Researcher: The target is the ribonuclease P protein component from Candidatus Uhrbacteria: MLTRPQRLVREEDFTRVYRRGRQARGGWLTLRVGPGLRGQTRFGIVVPNAVVARAVNRNRIRRQLRALIAHEFSTFPNGFDCIFQVHASPPRTMAEIKAEFMQVREKLNRHS

The starting binder is a nanobody, numbered sequentially along its chain: QVQLVQSGGGLVQAGGSLRLSCAASVRVSDLVTIGWYRQAPGKQRELVADINLFGGTNYADSGKGRFTISRDNAKNTVYLQMNRLKPEDTAVYYCHAWINFFTREEAWGQGTQVTVSS

The two are predicted to dock like this:
């Protein structure tokens, strides 16, 4: 089922991806892909208060990233857990956010 | 471009065993998945088994408990061990790789006939 990506929620699943996954680091966004459970690939988004202090801004970047994930991962293979982590102040426009999203995707693919 | 070269296959009596091999032109551990599909006459091509870059395996129900996929990273080769073969397993078997996480970039082997007689 690739029309609505499942969410990664459990702490032990995040830890597994951090420990065993591959990562691609951009200017403000890091993508990690690690081993998941059998079945549909799951996605997590991490927006720390220390990086994005206001809740309205955290909610905005979460919504923007979820939209990109839903659109760009429709054919993603099963069995992976993915984490998008905001590690520095994100830009405000969807165009700039998409540019970084695609950059970290491309960096991850350079290993295959 | 990734090339997949298959070997193995052939004719076997029901209850017998075959091992299919697929050699890749790149490191198999760098492929998102590598594995096997099959197509019987008049049917759609279906997944048999694959293994992902983290070592996770996936098996279709039709071969569950009889088929085993394995990977030899030193030889850049993936194997499908097929035991207790049935006439229903008769098909052309194709090695398949998914190359990129986020694009549908794929490679296919040439196909090999497996025929299981009763």
């Amino acid at each position: 089922m690739l029309t609505r990506p499942q969410r990664l929620v459990r702490e032990e699943d995040f830890t597994r991806v951090y420990r065993r996954g591959r990562q691609a680091r951009g200017g403000w966004l890091t993508l990690r892909v690690g081993p998941g459970l059998r079945g549909q690939t799951r996605f997590g988004i991490v927006v720390p208060n220390a990086v994005v202090a206001r809740a309205v801004n955290r909610n905005r970047i979460r919504r923007q990233l979820r939209a990109l994930i839903a659109h760009e991962f429709s054919t993603f293979p099963n069995g992976f857990d993915c984490i998008f982590q905001v590690h520095a102040s994100p830009p405000r426009t969807m165009a700039e956010i998409k540019a970084e999203f695609m950059q970290v995707r491309e960096k991850l693919n350079r290993h295959s | 471009q990734v090339q997949l070269v298959q070997s193995g296959g052939g004719l076997v009596q029901a209850g017998g065993s075959l091992r299919l091999s697929c050699a890749a032109s790149v490191r198999v551990s760098d492929l998102v998945t590598i594995g096997w599909y099959r197509q019987a006459p008049g049917k759609q091509r279906e997944l048999v088994a694959d293994i992902n870059l983290f070592g996770g395996t996936n098996y279709a129900d039709s071969g569950k408990g009889r088929f085993t996929i394995s990977r030899d990273n030193a030889k850049n080769t993936v194997y499908l061990q097929m035991n207790r073969l049935k006439p229903e397993d008769t098909a052309v078997y194709y090695c398949h790789a998914w190359i990129n996480f986020f694009t549908r970039e794929e490679a296919w082997g040439q196909g090999t006939q497996v025929t299981v007689s009763s």

How does it sit?

Modeller: The structures and binding outcomes here all come from computation, not experiment. The binder's CDR1 and CDR2 loops gather around target Phe80, with binder Phe54 lying against the target's Val33–Pro35 strand. In CDR3, Phe101 and Phe102 meet a hydrophobic patch including target Phe76 and Leu108. This design is our template until a variant outperforms it.

Researcher: Take Thr57 to Ala, Asn100 to Asp and Phe102 to Tyr. The old residues respectively graze target Arg38, touch Asn109 and fill the Phe76 patch. True or false: binding changes very little.

Modeller: False; predicted binding deteriorates, and the pose is uncertain. A hydroxyl may be costly in that greasy patch, though any of the changes could be responsible.

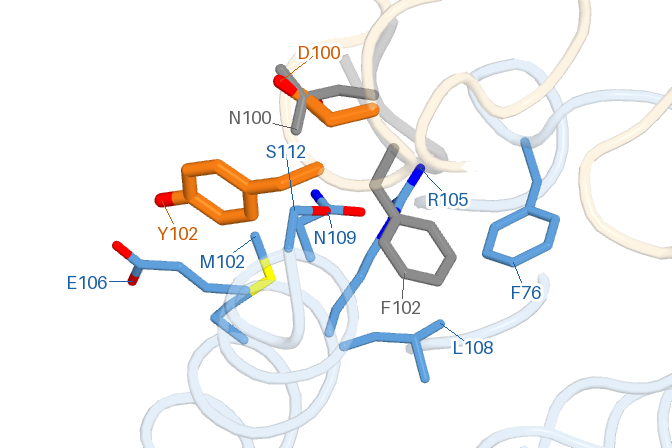
Binder Phe102 to Tyr and Asn100 to Asp near target Phe76, Arg105 and Asn109, with old side chains gray, new ones orange and target residues blue. Throughout, dashed lines are the polar contacts of just the one model drawn; only those that persist from model to model count as bonds in the text.

Researcher: Suppose the template acquires Asn52 to His, Phe54 to Met and Phe101 to Tyr. All three touch target Phe80, and Phe101's backbone hydrogen-bonds to target Asn109. Which way would binding move?

Modeller: Sharply downward, the model suggests, with no reliable pose. Disturbing three neighbours of target Phe80 at once may spoil the fit around it.

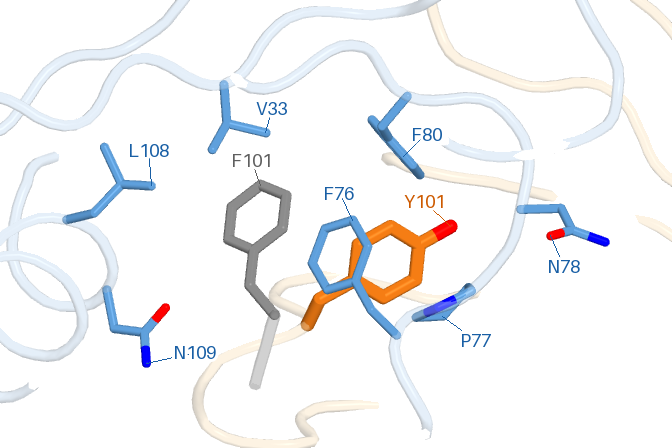
Binder Phe101 to Tyr beside target Val33, Phe76, Phe80 and Leu108.

Researcher: What would you expect from Val32 to Leu, Phe54 to Met and Thr57 to Arg? Val32 rests on target Pro77 and Phe80, Phe54 covers the strand, and Thr57 brushes target Arg38.

Modeller: Expect much weaker binding. The model cannot place this variant confidently. Methionine lacks the flat ring that covers the strand, and the new arginine might repel target Arg38.

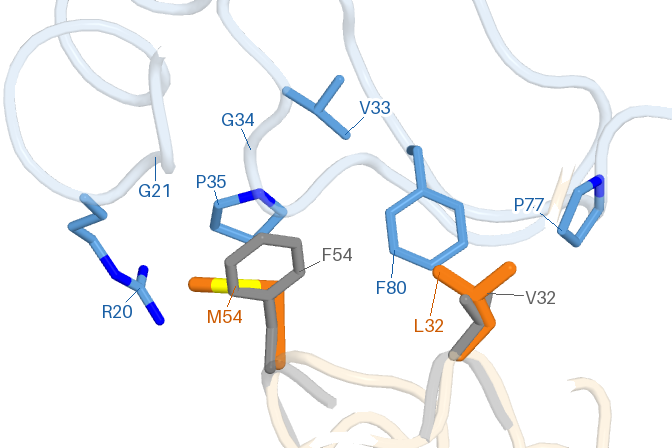
Binder Phe54 to Met and Val32 to Leu, overlaid on the template's pose near target Gly34, Pro35, Pro77 and Phe80.

Researcher: Would Phe54 to Val, Phe101 to Tyr and Phe102 to Tyr help? These rings cover the target's strand and hydrophobic patch.

Modeller: No, they are predicted to hinder engagement severely, and no dependable pose emerges. Shrinking one ring and making two more polar probably undermines the hydrophobic core.

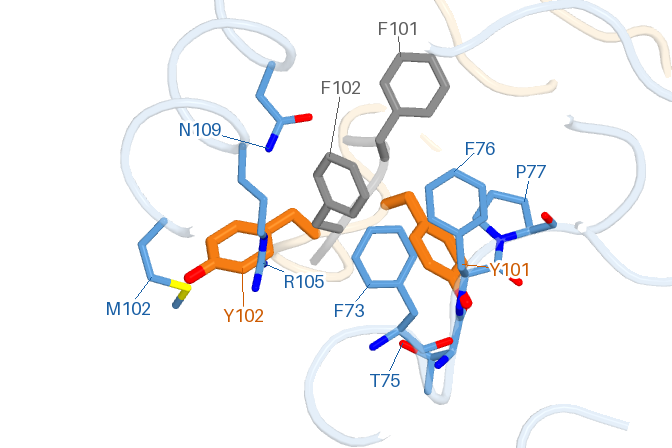
Binder Phe101 to Tyr and Phe102 to Tyr, overlaid on the template's pose near target Phe73, Phe76 and Arg105.

Researcher: Ser29, Asn58 and Ile99 have no lasting target contact. Is a variant with Ser29 to Arg, Asn58 to Tyr and Ile99 to Leu a stronger binder?

Modeller: No, it is predicted to be weaker, with an uncertain pose. The contacts don't explain why.

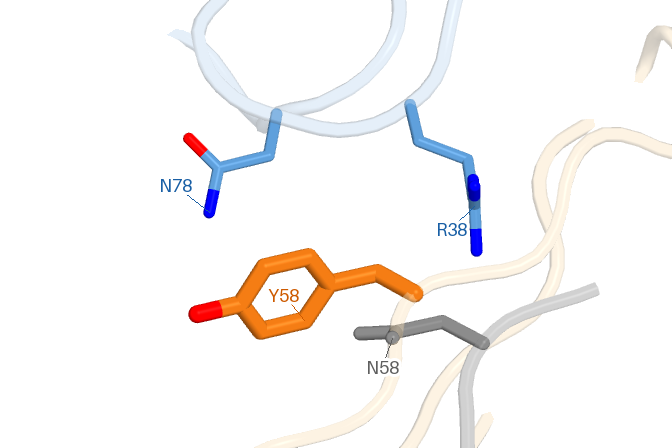
Binder Asn58 to Tyr near target Arg38 and Asn78.

Researcher: Thr33 in CDR1 and Gly56 in CDR2 also lack steady contacts. In which direction do Thr33 to Tyr and Gly56 to Asp push binding?

Modeller: Strongly upward in the prediction, so this becomes the template. Tyr33 packs against target Phe80 and hydrogen-bonds to Arg38 and the Asn78 backbone, while Asp56 forms a salt bridge with target Arg20. Tyrosine seems suited to a spot where hydrophobic surface meets polar groups, but either change could carry the gain.

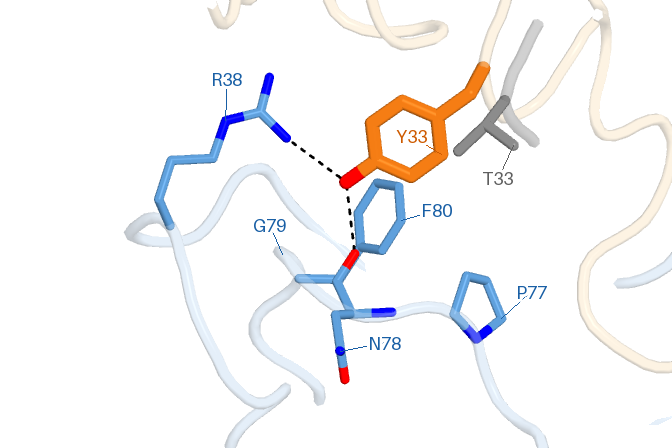
Binder Thr33 to Tyr beside target Arg38, Asn78 and Phe80.

Researcher: Consider Ser29 to Glu, Val32 to Leu and Thr57 to Asp. Ser29 grazes target Arg22, Val32 sits on target Pro77 and Phe80, and Thr57 has no steady partner. True or false: binding hardly changes.

Modeller: False; modelled binding falls. Neither acid finds a partner. Leu32 keeps valine's contacts, but binder Asn52 and Leu53 lose target Phe80, perhaps displaced by the extra bulk.

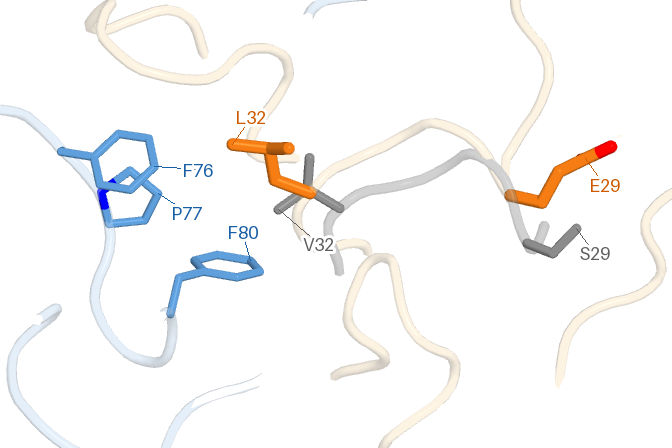
Binder Val32 to Leu and Ser29 to Glu, with target Phe76, Pro77 and Phe80.

Researcher: Imagine Trp98 to Asn, Asn100 to Ala and Thr103 to Ser in CDR3. Trp98 touches target Pro77, Asn100 touches target Asn109, and Thr103 makes no steady contact. Where would binding move?

Modeller: Upward, by prediction, and all three enter the template. Asn98 lets go of target Pro77, which binder Tyr33 picks up. Ala100 keeps its contact, Ser103 makes a backbone-to-backbone hydrogen bond with target Thr75, and Phe102 reaches target Cys82 and Phe84. Smaller side chains may let the loop settle closer.

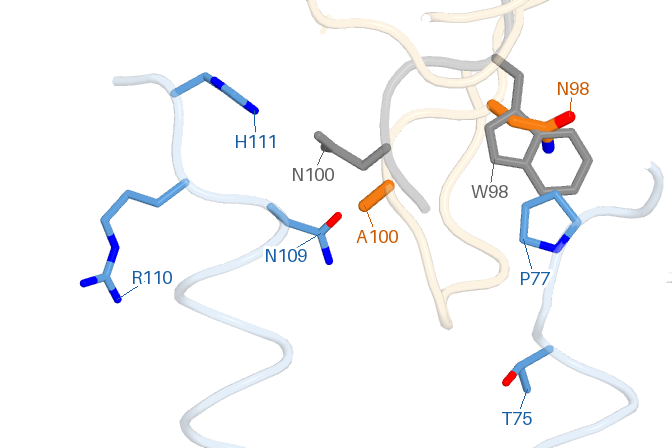
Binder Asn100 to Ala and Trp98 to Asn near target Thr75, Pro77 and Asn109.

Researcher: What would you expect from Phe54 to Ile and Phe102 to Leu? Phe54 covers target Gly34, Pro35 and Phe80, while Phe102 nestles among target Phe43, Phe76, Phe84 and Phe101.

Modeller: Expect much weaker binding. Ile54 leaves the strand for target Arg20, Leu102 shifts toward target Val33 and Phe80, and CDR3 loses its backbone hydrogen bonds to target Thr75, Arg105 and Asn109. Hydrophobicity alone seems insufficient; ring shape probably matters.

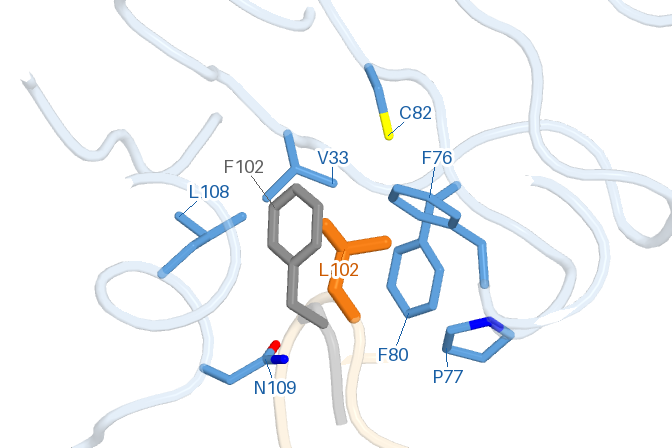
Binder Phe102 to Leu near target Val33, Phe76, Phe80 and Cys82, with the old binder overlaid on the new pose.

Researcher: Would Asp50 to Thr, Leu53 to Glu and Ala100 to Asn help? Asp50 forms a salt bridge with target Arg38, Leu53 leans on target Arg22, and Ala100 on target Asn109.

Modeller: No, predicted engagement suffers badly, leaving no trustworthy pose. Losing the salt bridge may contribute, and placing an acid near target Arg22 does not appear to compensate.

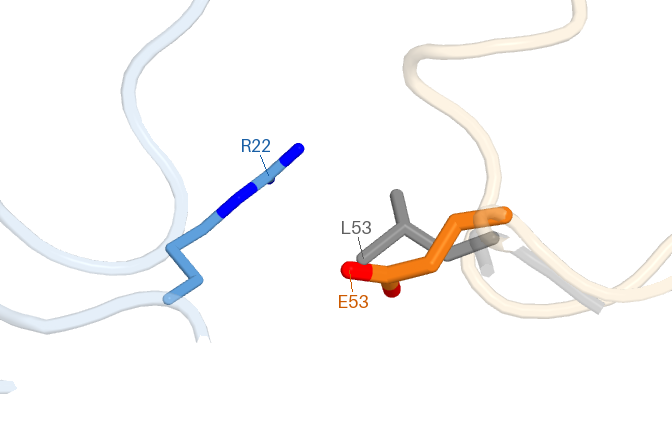
Binder Leu53 to Glu, overlaid on the template's pose beside target Arg22.

Researcher: Asn52 touches target Phe80, Asn58 touches target Arg38, and Arg104 lies on target Thr75 while hydrogen-bonding to Ser74. Is a variant with Asn52 to Asp, Asn58 to Trp and Arg104 to Ser stronger?

Modeller: No, it is computed to be weaker. Asp52 and Trp58 keep the old partners, but Ser104 loses the hydrogen bond and only skims target Thr75. Serine may be too short, or the acid unwelcome beside target Phe80.

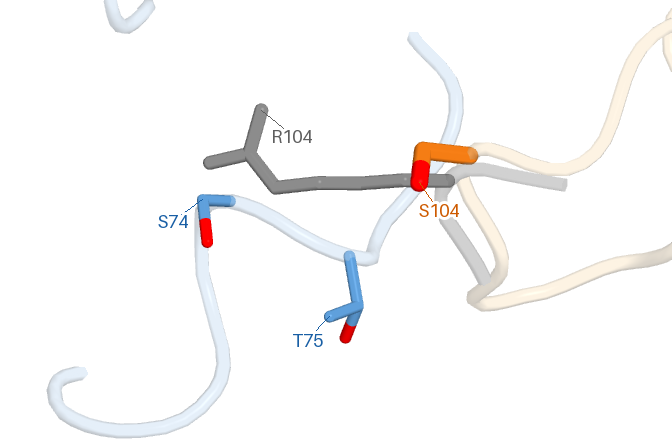
Binder Arg104 to Ser beside target Ser74 and Thr75.

Researcher: Ser103 and Arg104 hold the target's Ser74–Thr75 helix end. In which direction do Ser103 to Asn and Arg104 to Glu push binding?

Modeller: Steeply downward in the model. Asn103 loses the backbone bond and just brushes target Asn109, Glu104 disengages, and binder Phe102 loses target Cys82 and Phe84. Helix ends like this one expose carbonyls, which may suit arginine better than glutamate.

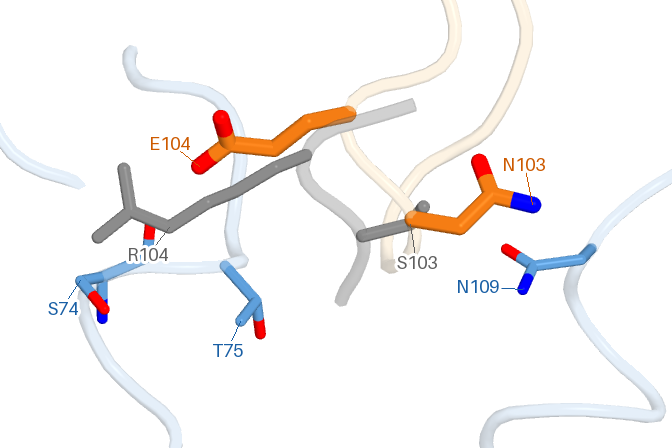
Binder Arg104 to Glu and Ser103 to Asn near target Ser74, Thr75 and Asn109.

Researcher: Take Tyr33 to Thr and Ser103 to Thr. Tyr33 spans target Arg38, Pro77, Asn78 and Phe80, and Ser103 bonds to the target's Thr75 backbone. True or false: binding barely changes.

Modeller: False; predicted binding declines. Thr33 touches target Pro77 and Phe80 but loses both hydrogen bonds, presumably for lack of reach. Thr103 trades its backbone bond for contact with target Arg105.

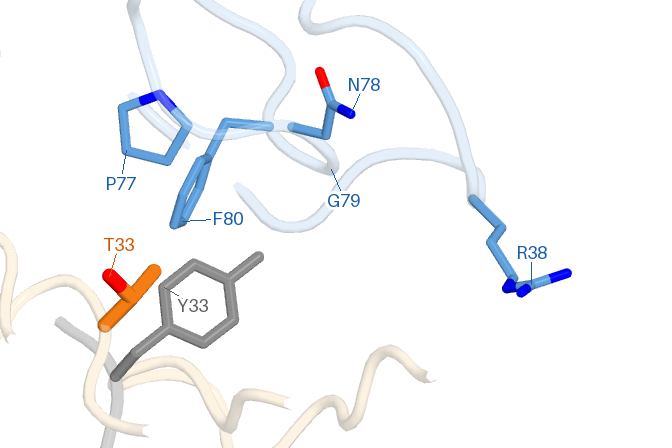
Binder Tyr33 to Thr beside target Arg38, Pro77, Asn78 and Phe80.

Researcher: Suppose the template acquires Tyr33 to Arg, Asp50 to Phe and Phe101 to Asp. Tyr33 and Asp50 both engage target Arg38, and Phe101 sits in the hydrophobic patch. Which way would binding go?

Modeller: Far downward, the prediction says, without a credible pose. Burying an acid is usually costly, and target Arg38 would lose its acidic partner while gaining a like-charged neighbour.

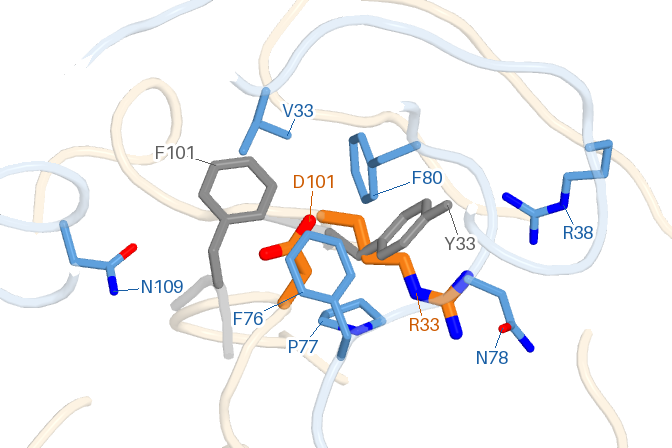
Binder Phe101 to Asp and Tyr33 to Arg, overlaid on the template's pose near target Arg38, Phe76 and Phe80.

Researcher: What would you expect from Val26 to Ile, Val32 to Pro and Ile99 to Val? Only Val32 has steady contacts, with target Pro77 and Phe80.

Modeller: Expect stronger binding; this becomes the template. Pro32 keeps both contacts, Ile26 reaches target His111, and Val99 stays clear. Binder Asp30 gains a salt bridge with target Arg22, although Arg104 loses its hydrogen bond. Proline may stiffen CDR1 in a useful shape, but its contribution isn't isolated.

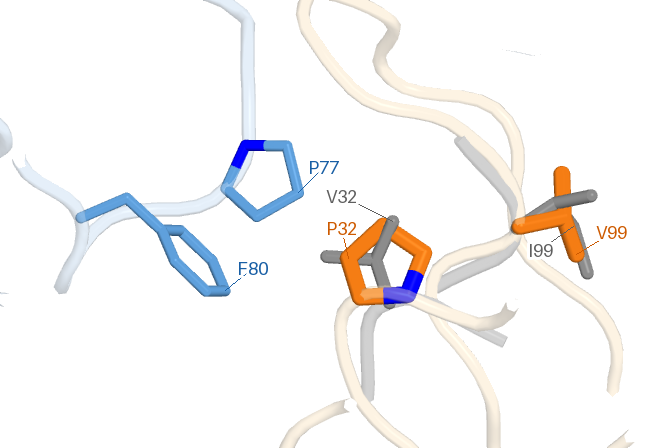
Binder Val32 to Pro and Ile99 to Val, with target Pro77 and Phe80.

Researcher: Would Arg27 to His and Tyr33 to Val help? Arg27 grazes target Ser112, while Tyr33 packs on target Pro77, Asn78 and Phe80 and bonds to the Asn78 backbone.

Modeller: No, they are predicted to hinder engagement greatly. His27 has no steady partner, Val33 loses target Asn78, and binder Pro32 slips off target Phe80. Like threonine, valine probably lacks the reach.

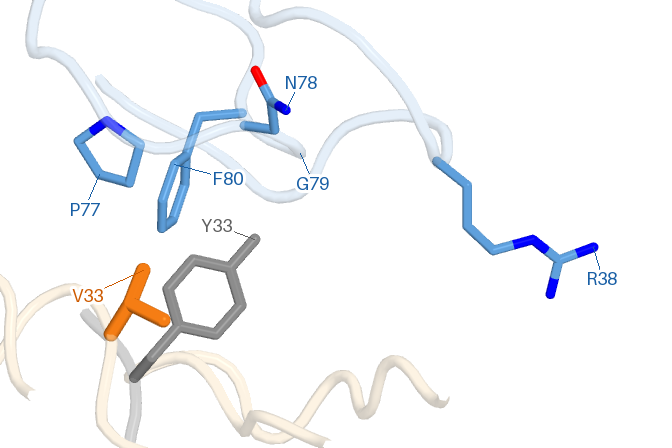
Binder Tyr33 to Val beside target Pro77, Asn78 and Phe80.

Researcher: Which design comes out best overall?

Modeller: The template carrying Ile26, Pro32, Tyr33, Asp56, Asn98, Val99, Ala100 and Ser103. It is predicted to bind far better than the start, with a confidently modelled interface: QVQLVQSGGGLVQAGGSLRLSCAASIRVSDLPYIGWYRQAPGKQRELVADINLFGDTNYADSGKGRFTISRDNAKNTVYLQMNRLKPEDTAVYYCHANVAFFSREEAWGQGTQVTVSS

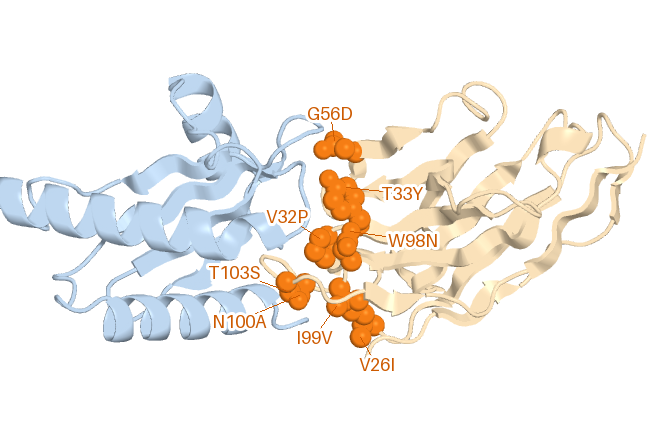
The whole final complex, with the target pale blue, the binder pale orange and side chains that differ from the start as orange spheres.

Researcher: What does this target want from a binder?

Modeller: The predictions favor phenylalanine at binder positions 54, 101 and 102, covering the target's Val33–Pro35 strand and the patch around Phe76, Phe80 and Leu108. They favor Tyr33 reaching the target's Asn78 backbone, a compact residue at binder 32, small ones at 100 and 103, and Arg104 against target Thr75. Acids can pair with the target's arginines, as binder Asp30 does with Arg22, though Asp56's salt bridge is absent from the final model.

They disfavor making those three rings polar or non-aromatic, shortening Tyr33, and adding charges without a partner. Because the changes came in groups, each single-position preference remains an inference.